# Designing a nanobody against a DUF6471 domain

How does a binder grip a mostly helical surface where leucines and an isoleucine lie among charged side chains and backbone groups? Nonpolar patches need close-fitting cover, while polar groups that lose their water need new partners. This is the problem posed by a DUF6471 domain-containing protein from Burkholderiales.

Target sequence: MNWHEQAKQVLRAELVRRGVSVPELAQRLSLLGLEEAPDSLAVKISRGRFQLSFFLQCMSAIGADSVMIGVPRDDHQGEERENTNAPALKAKGNRPASS

Starting nanobody (VHH): QVQLQESGGGLVQAGGSLRLSCAASGSTSNILYTGWYRQAPGKEREQVAGISRFGVTNYADSVKGRFTISRDNDTVYLQMNSLKPEDTAVYYCAAVVIDRARGGKLTQYWGQGTQVTVSS

A model of the two together, with the target as the first chain:
């Protein structure tokens, strides 16, 4: 699972839903006191390494008061869910096991 | 609709202090950001400071450490300390408002401006 790609897709999906292009987002962010060139903004979004605080600034700029984000499942999991490769935090038997 | 009324400008000696106020009225619940801007004669308008609806602030390099922006309800303040003659300008507040009924369009509203003059 590439978490940076997931972050990129979540941000891009909200922009598409509201019809806001990256150049338009840059103009809106500028009005809110965050100066960033459209090309630099596009690179930042495409890398998916932005902080949650930046994501929230973008949501504010496009009027998204709340955002529903589906968190991807670990591919390790199925009904024959794997044992545990993950570090020590183990789910108990009465909870969904981790990936 | 948002209306902004500035106050607090005037004449002050270099090294002195002034406190500007920007009182917002109207549909203020949709204000996302309020900024202070200044324009000296013959120069372009520049941003001095701003504050988001969540209290995050930003400042121009030329005023960092001397100016402080704050907000109390619908009034935004700019505390200006250690004033220099080059701070002489007309100071404007502006608010960025989101219109959720019109697809999230942003509109910027401006106050009338207040003169700040710093004598040497």
């Amino acid at each position: 699972m590439n978490w940076h790609e997931q972050a990129k897709q979540v941000l891009r999906a909200e922009l598409v839903r509201r019809g806001v292009s990256v150049p338009e987002l840059a103009q809106r962010l500028s009005l809110l006191g965050l100066e960033e060139a459209p090309d630099s903004l596009a690179v930042k979004i495409s890398r998916g390494r932005f902080q949650l605080s930046f994501f929230l600034q973008c949501m504010s700029a496009i009027g998204a008061d709340s955002v529903m984000i589906g968190v991807p499942r670990d591919d390790h999991q199925g009904e024959e869910r794997e044992n545990t490769n993950a570090p020590a935090l183990k789910a108990k038997g009465n909870r969904p096991a981790s990936s | 609709q948002v209306q902004l009324q500035e106050s607090g400008g005037g004449l002050v000696q270099a090294g002195g202090s002034l406190r500007l106020s920007c009182a917002a009225s109207g549909s203020t619940s949709n204000i996302l950001y309020t900024g202070w801007y200044r324009q000296a004669p013959g120069k372009e308008r520049e941003q001095v400071a701003g504050i988001s609806r969540f209290g995050v602030t930003n400042y121009a390099d030329s005023v960092k450490g001397r100016f402080t922006i704050s907000r109390d309800n619908d009034t935004v303040y700019l505390q200006m300390n250690s004033l220099k003659p080059e701070d002489t300008a007309v100071y404007y507040c502006a608010a960025v408002v989101i219109d959720r009924a019109r697809g999230g369009k942003l509109t910027q509203y401006w106050g009338q401006g207040t003169q700040v003059t710093v004598s040497s």

Numbering is sequential along each chain, not by an antibody scheme. All structures and shifts in binding here are computed, and no experiment has checked them.

At the start, the nanobody's CDR1 sets Leu32 against the target's own Leu32, and Tyr33 against target Leu32 and Gly33. In CDR3, Val96 covers target Leu31 and Leu32, and Leu106 lies on target Arg28 and Leu31. Binder Arg100 forms a salt bridge with target Asp65 and a hydrogen bond to the Gly63 backbone, while the backbone of binder Gly104 bonds to target Arg28.

Every mutation is in the nanobody, and each mutant is made from and compared with the best design so far.

## L106Q

Q: How does L106Q, in CDR3, fare?

A: It ranks worse. Leucine packs against target Arg28 and Leu31, but glutamine yields no reliable pose. A polar amide is probably poorer cover for this hydrocarbon surface.

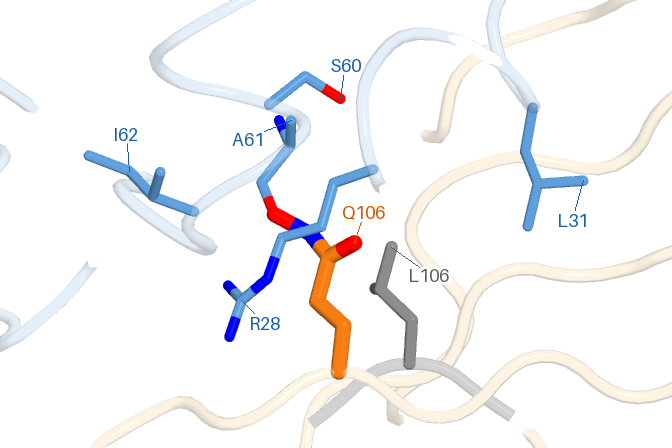
L106Q near target Arg28, Leu31 and Ile62, with the old side chain gray, the new one orange and target residues blue. Dashes in these pictures mark polar contacts in a single prediction; the description keeps to bonds found in a majority of the models.

## L106K

Q: What does L106K do at the same position?

A: Predicted binding is weaker, and the complex cannot be placed with confidence. Lysine has a hydrocarbon stem, but its positive tip may be unwelcome beside target Arg28. Leu106 stays.

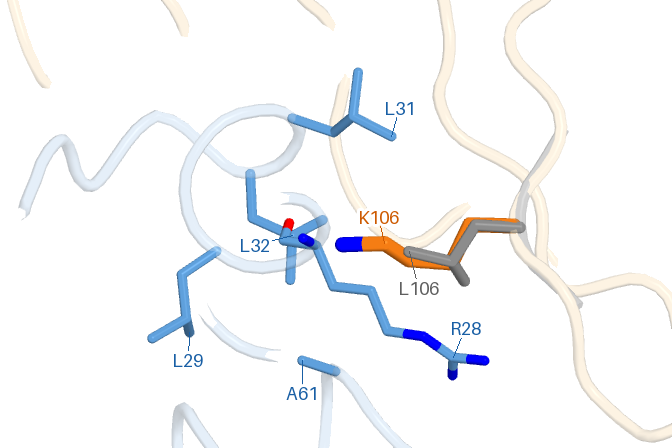
L106K laid onto the earlier pose, near target Arg28 and Leu31.

## G104N

Q: What follows from G104N, in CDR3?

A: The mutant ranks better and becomes the best design so far. Asn104 keeps glycine's backbone hydrogen bond to target Arg28 and adds one to the backbone of target Ile62. Its short amide can both donate and accept hydrogen bonds, which plausibly accounts for the gain.

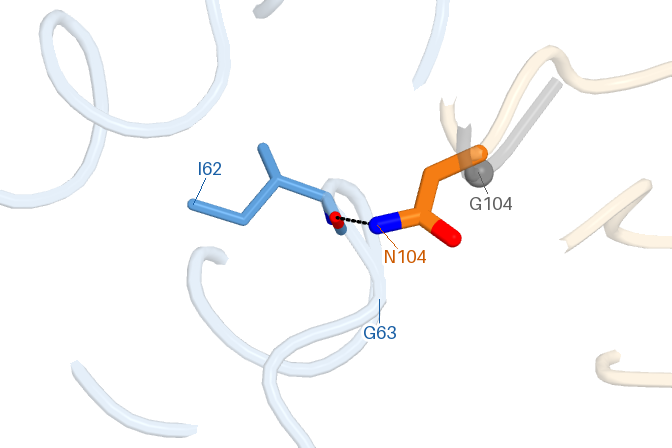
G104N beside target Ile62 and Gly63.

## Y33I and L106Y

Q: How do Y33I in CDR1 and L106Y in CDR3 fare together?

A: The pair ranks far worse and is dropped. With no dependable pose, nothing can be said to replace Tyr33 on target Leu32 and Gly33, or Leu106 on target Arg28 and Leu31. Either mutation, or both, could be responsible.

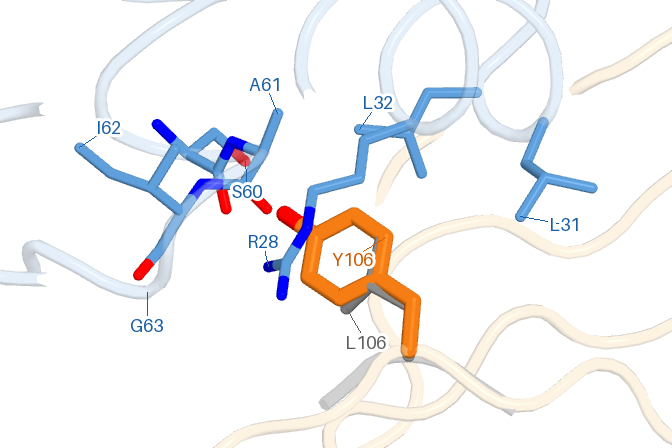
L106Y laid onto the earlier pose, near target Arg28, Leu31 and Leu32.

## Y33V

Q: What happens with Y33V, in CDR1?

A: This mutant is predicted to bind far more tightly and is carried forward. Tyrosine lies on target Leu32 and Gly33, whereas valine meets Leu31, and the pose shifts. Binder Ser52 now packs on target Leu32 and hydrogen-bonds to its backbone, and binder Arg53 bonds to the target Ser60 backbone. In exchange, binder Val96 leaves both target leucines and Asn104 loses its bond to Ile62. Removing the large ring seems to let CDR2 settle against the target.

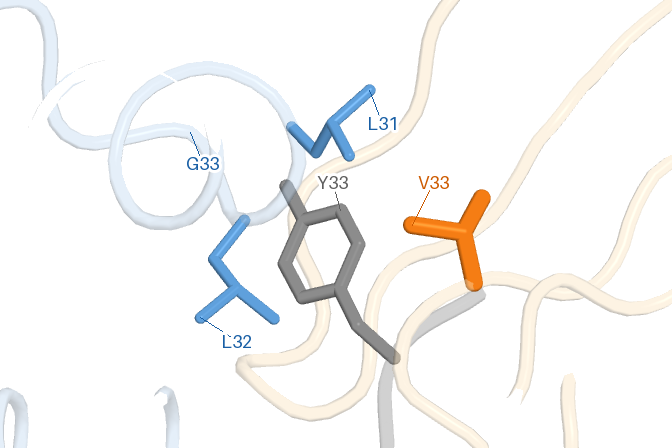
Y33V near target Leu31, Leu32 and Gly33.

## V56F

Q: How does V56F, in CDR2, compare?

A: It ranks far worse. Valine rests on target Gly33, where the lack of a side chain allows close approach to the backbone. Phenylalanine gives no trustworthy pose, so the contacts leave the cause open. Val56 remains.

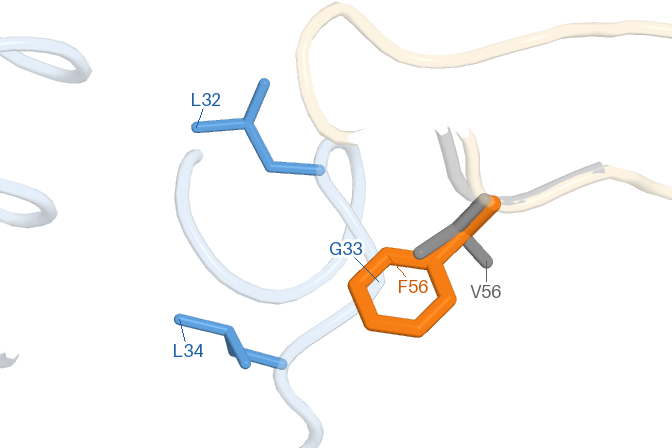
V56F laid onto the earlier pose, near target Leu32, Gly33 and Leu34.

## V56I

Q: And V56I?

A: Much weaker binding is predicted. Isoleucine is only one carbon larger than the valine on target Gly33, yet the pose becomes uncertain. Chemical similarity is no guarantee here.

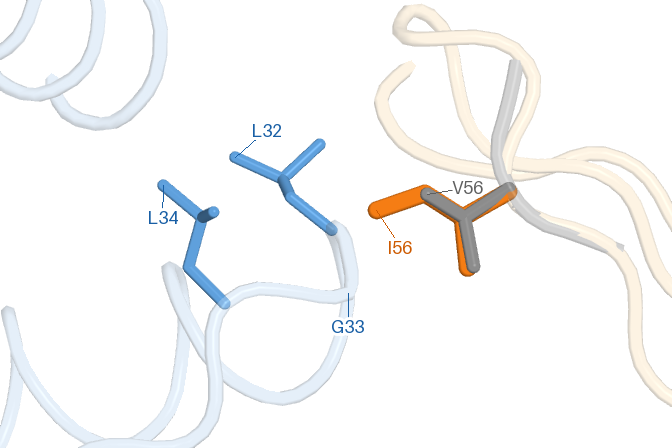
V56I laid onto the earlier pose, near target Leu32, Gly33 and Leu34.

## L106Q with Val33 and Asn104

Q: What does L106Q do in the current design?

A: The mutant ranks far worse and is set aside. Glutamine packs on target Arg28, as leucine does in this pose. Elsewhere, binder Leu32 gains contact with Arg28, while binder Phe54 loses target Leu34. That lost nonpolar packing may contribute, though these changes do not clearly explain so large a drop.

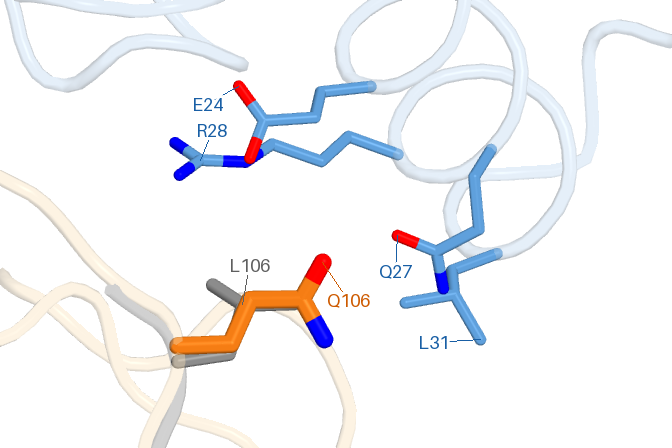
L106Q near target Glu24, Gln27, Arg28 and Leu31.

## I98N and R100N

Q: What comes of combining I98N and R100N in CDR3?

A: Together they rank far worse, with no credible pose. Ile98 packs on target Ile62, while Arg100 lies against target Gly63, bonds to its backbone and pairs with Asp65. Asparagine offers neither isoleucine's nonpolar surface nor arginine's reach and charge, but the two losses cannot be separated.

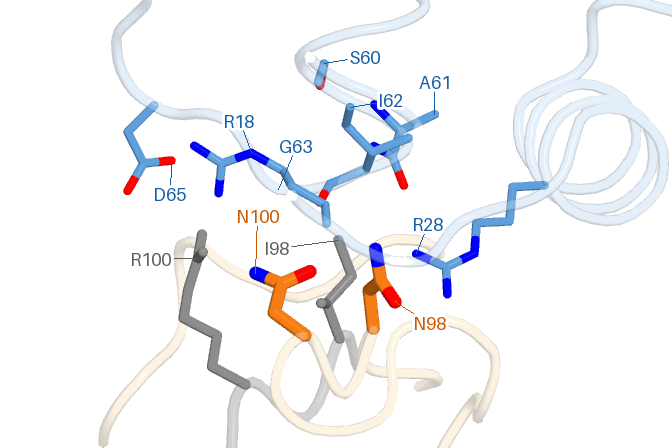
I98N and R100N laid onto the earlier pose, near target Ile62, Gly63 and Asp65.

## S52L

Q: How does S52L, in CDR2, turn out?

A: The mutant is predicted to bind far more weakly, and its placement is unresolved. Serine sits against target Leu32 and hydrogen-bonds to its backbone. Leucine has no hydroxyl and probably needs more room than this spot offers.

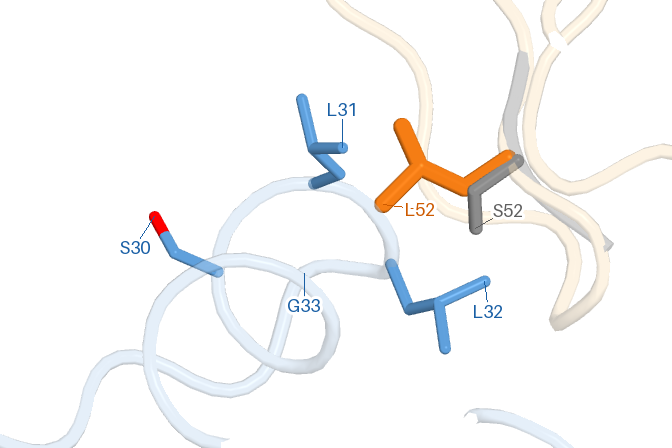
S52L laid onto the earlier pose, near target Leu31, Leu32 and Gly33.

## S52T and V56L

Q: What about S52T with V56L, both in CDR2?

A: This combination ranks far worse, and no convincing pose emerges. Threonine keeps a hydroxyl but adds a methyl beside target Leu32, while leucine enlarges the side chain facing target Gly33. Crowding is possible, though neither mutation can be singled out.

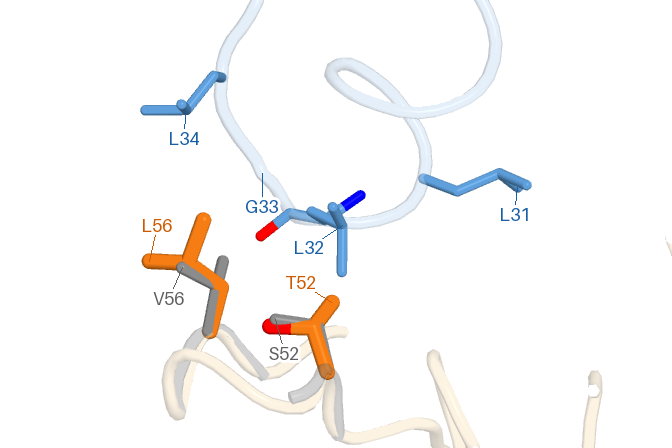
S52T and V56L laid onto the earlier pose, near target Leu32 and Gly33.

## R53K

Q: What is the effect of R53K, in CDR2?

A: Predicted binding weakens greatly. Arginine hydrogen-bonds to both the backbone and side chain of target Ser60, whereas lysine leaves the pose in doubt. Since both are positive, arginine's reach and flat, multi-donor guanidinium probably matter more than charge alone.

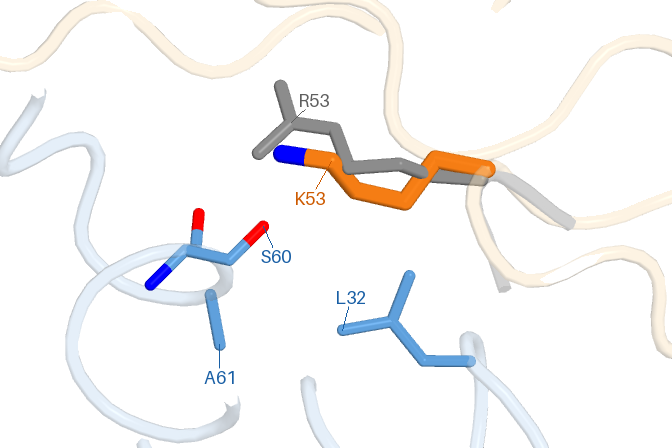
R53K laid onto the earlier pose, near target Leu32, Ser60 and Ala61.

## S52Y

Q: Where does S52Y rank?

A: It ranks far worse, without a secure pose. Tyrosine carries its hydroxyl beyond a large ring, probably too far out to reproduce serine's bond to the target Leu32 backbone. Every replacement tried here is larger than serine, which suggests limited space.

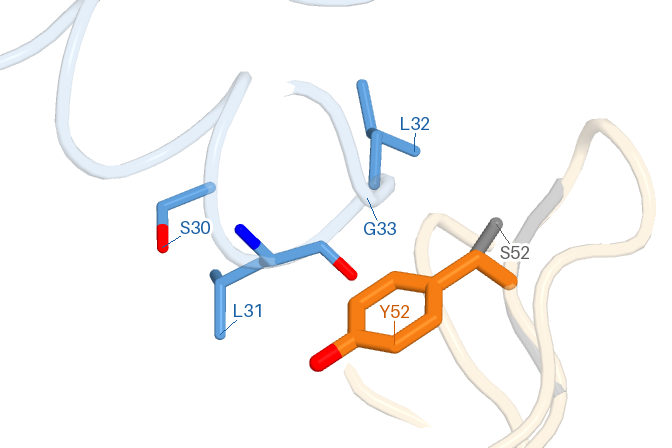
S52Y laid onto the earlier pose, near target Leu31, Leu32 and Gly33.

## L32Y

Q: How does L32Y, in CDR1, perform?

A: Far weaker binding is predicted, so leucine stays. The original side chain nestles against target Leu32, but tyrosine gives no well-defined pose. A flat ring may fit this contact less well than a branched aliphatic group.

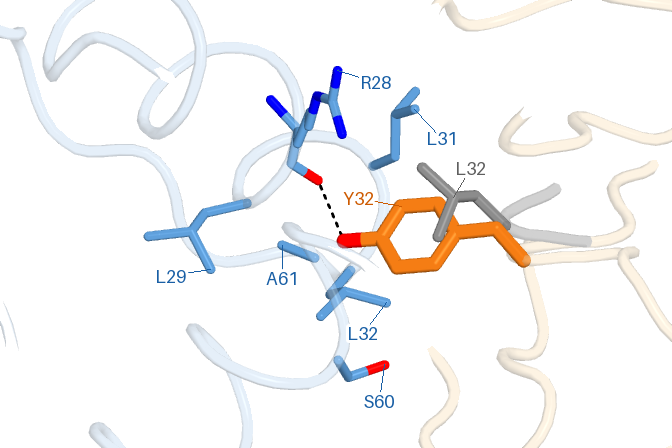
L32Y near target Arg28, Leu31, Leu32 and Ser60.

## L32W and V56W

Q: What results from L32W in CDR1 with V56W in CDR2?

A: The double mutant ranks far worse. Trp32 spreads beyond target Leu32 to Arg28, Leu31, Ser60 and Ala61, hydrogen-bonding to Ser60. Position 56 moves from target Gly33 to target Leu56 and Gln57. Binder Asn58 gains target Leu32 and Gly33, and Val96 regains Leu31. However, binder Val33 loses target Leu31, and Ser52 loses its packing and hydrogen bond at target Leu32. The new contacts apparently cannot repay the fit they displace.

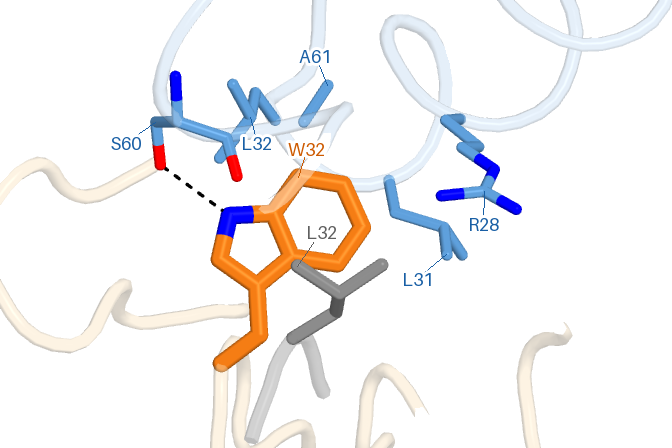
L32W near target Arg28, Leu31, Leu32, Ser60 and Ala61.

## L32G and R100L

Q: How do L32G in CDR1 and R100L in CDR3 compare?

A: They rank far worse, and the nanobody adopts a different pose. Glycine only grazes target Leu31, where leucine packed on target Leu32. Leu100 finds no lasting contact to replace arginine's hold on target Gly63 and Asp65. Both losses could contribute.

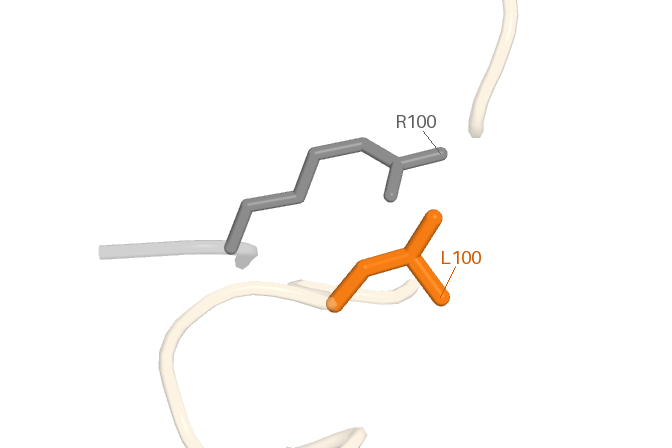
R100L with the old binder laid onto the new pose, and no target residue close enough to draw.

## V56F and N58K

Q: What happens when V56F is paired with N58K in CDR2?

A: The pair is predicted to bind more tightly, and both mutations are kept. Phe56 covers target Leu32 as well as the Gly33 that valine touches. Lys58 just brushes target Ser30, where asparagine has no stable contact, and binder Arg100 stops packing on target Gly63 while retaining its polar bonds. V56F alone ranks far worse, so Lys58 appears to change its effect, although so faint a contact does not explain how. N58K is never tested alone.

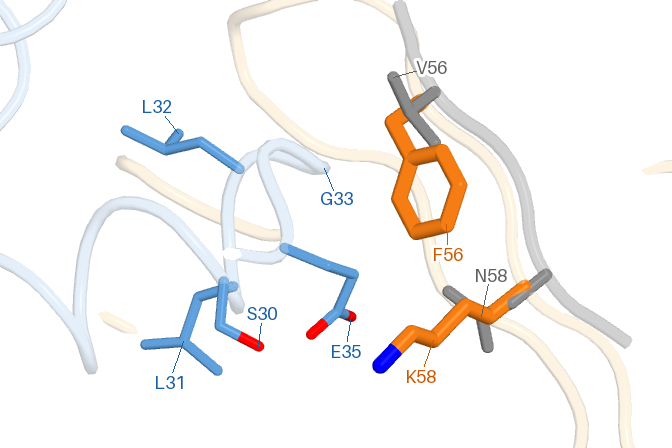
V56F and N58K near target Ser30, Leu32, Gly33 and Glu35.

## The resulting design

The best design overall carries Y33V, V56F, N58K and G104N. It ranks far better than the start, and its predicted interface is moderately confident.

Final sequence: QVQLQESGGGLVQAGGSLRLSCAASGSTSNILVTGWYRQAPGKEREQVAGISRFGFTKYADSVKGRFTISRDNDTVYLQMNSLKPEDTAVYYCAAVVIDRARGNKLTQYWGQGTQVTVSS

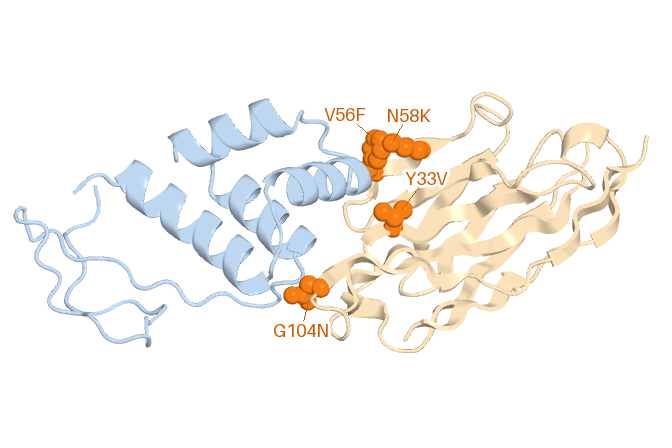
The final complex, with the target pale blue, the nanobody pale orange and side chains that differ from the start shown as orange spheres.

## What this target wants

The predictions favor fitted nonpolar cover over target Leu31 to Leu34. Binder Leu32 meets target Leu32, a compact Val33 meets Leu31, and Phe54 spans target Leu32, Leu34, Gln57 and Ser60. Phe56 extends this cover, but is favored only alongside Lys58. In CDR3, Ile98 rests on target Ile62, and leucine is preferred at 106, against target Arg28.

The favored polar groups often engage the target's backbone. Position 52 calls for a small serine beside target Leu32, and 53 for arginine at target Ser60. Asn104 bonds to the target Arg18 backbone in the final model and, through its own backbone, to Arg28. Arg100 holds target Gly63 and Asp65, although it is only ever replaced in double mutants.

The predictions argue against enlarging Ser52, swapping Arg53 for lysine, putting aromatic rings at binder position 32, placing glutamine or lysine at 106, and enlarging Val56 on its own. They reward neither extra contacts nor conservative swaps unless the surrounding fit survives.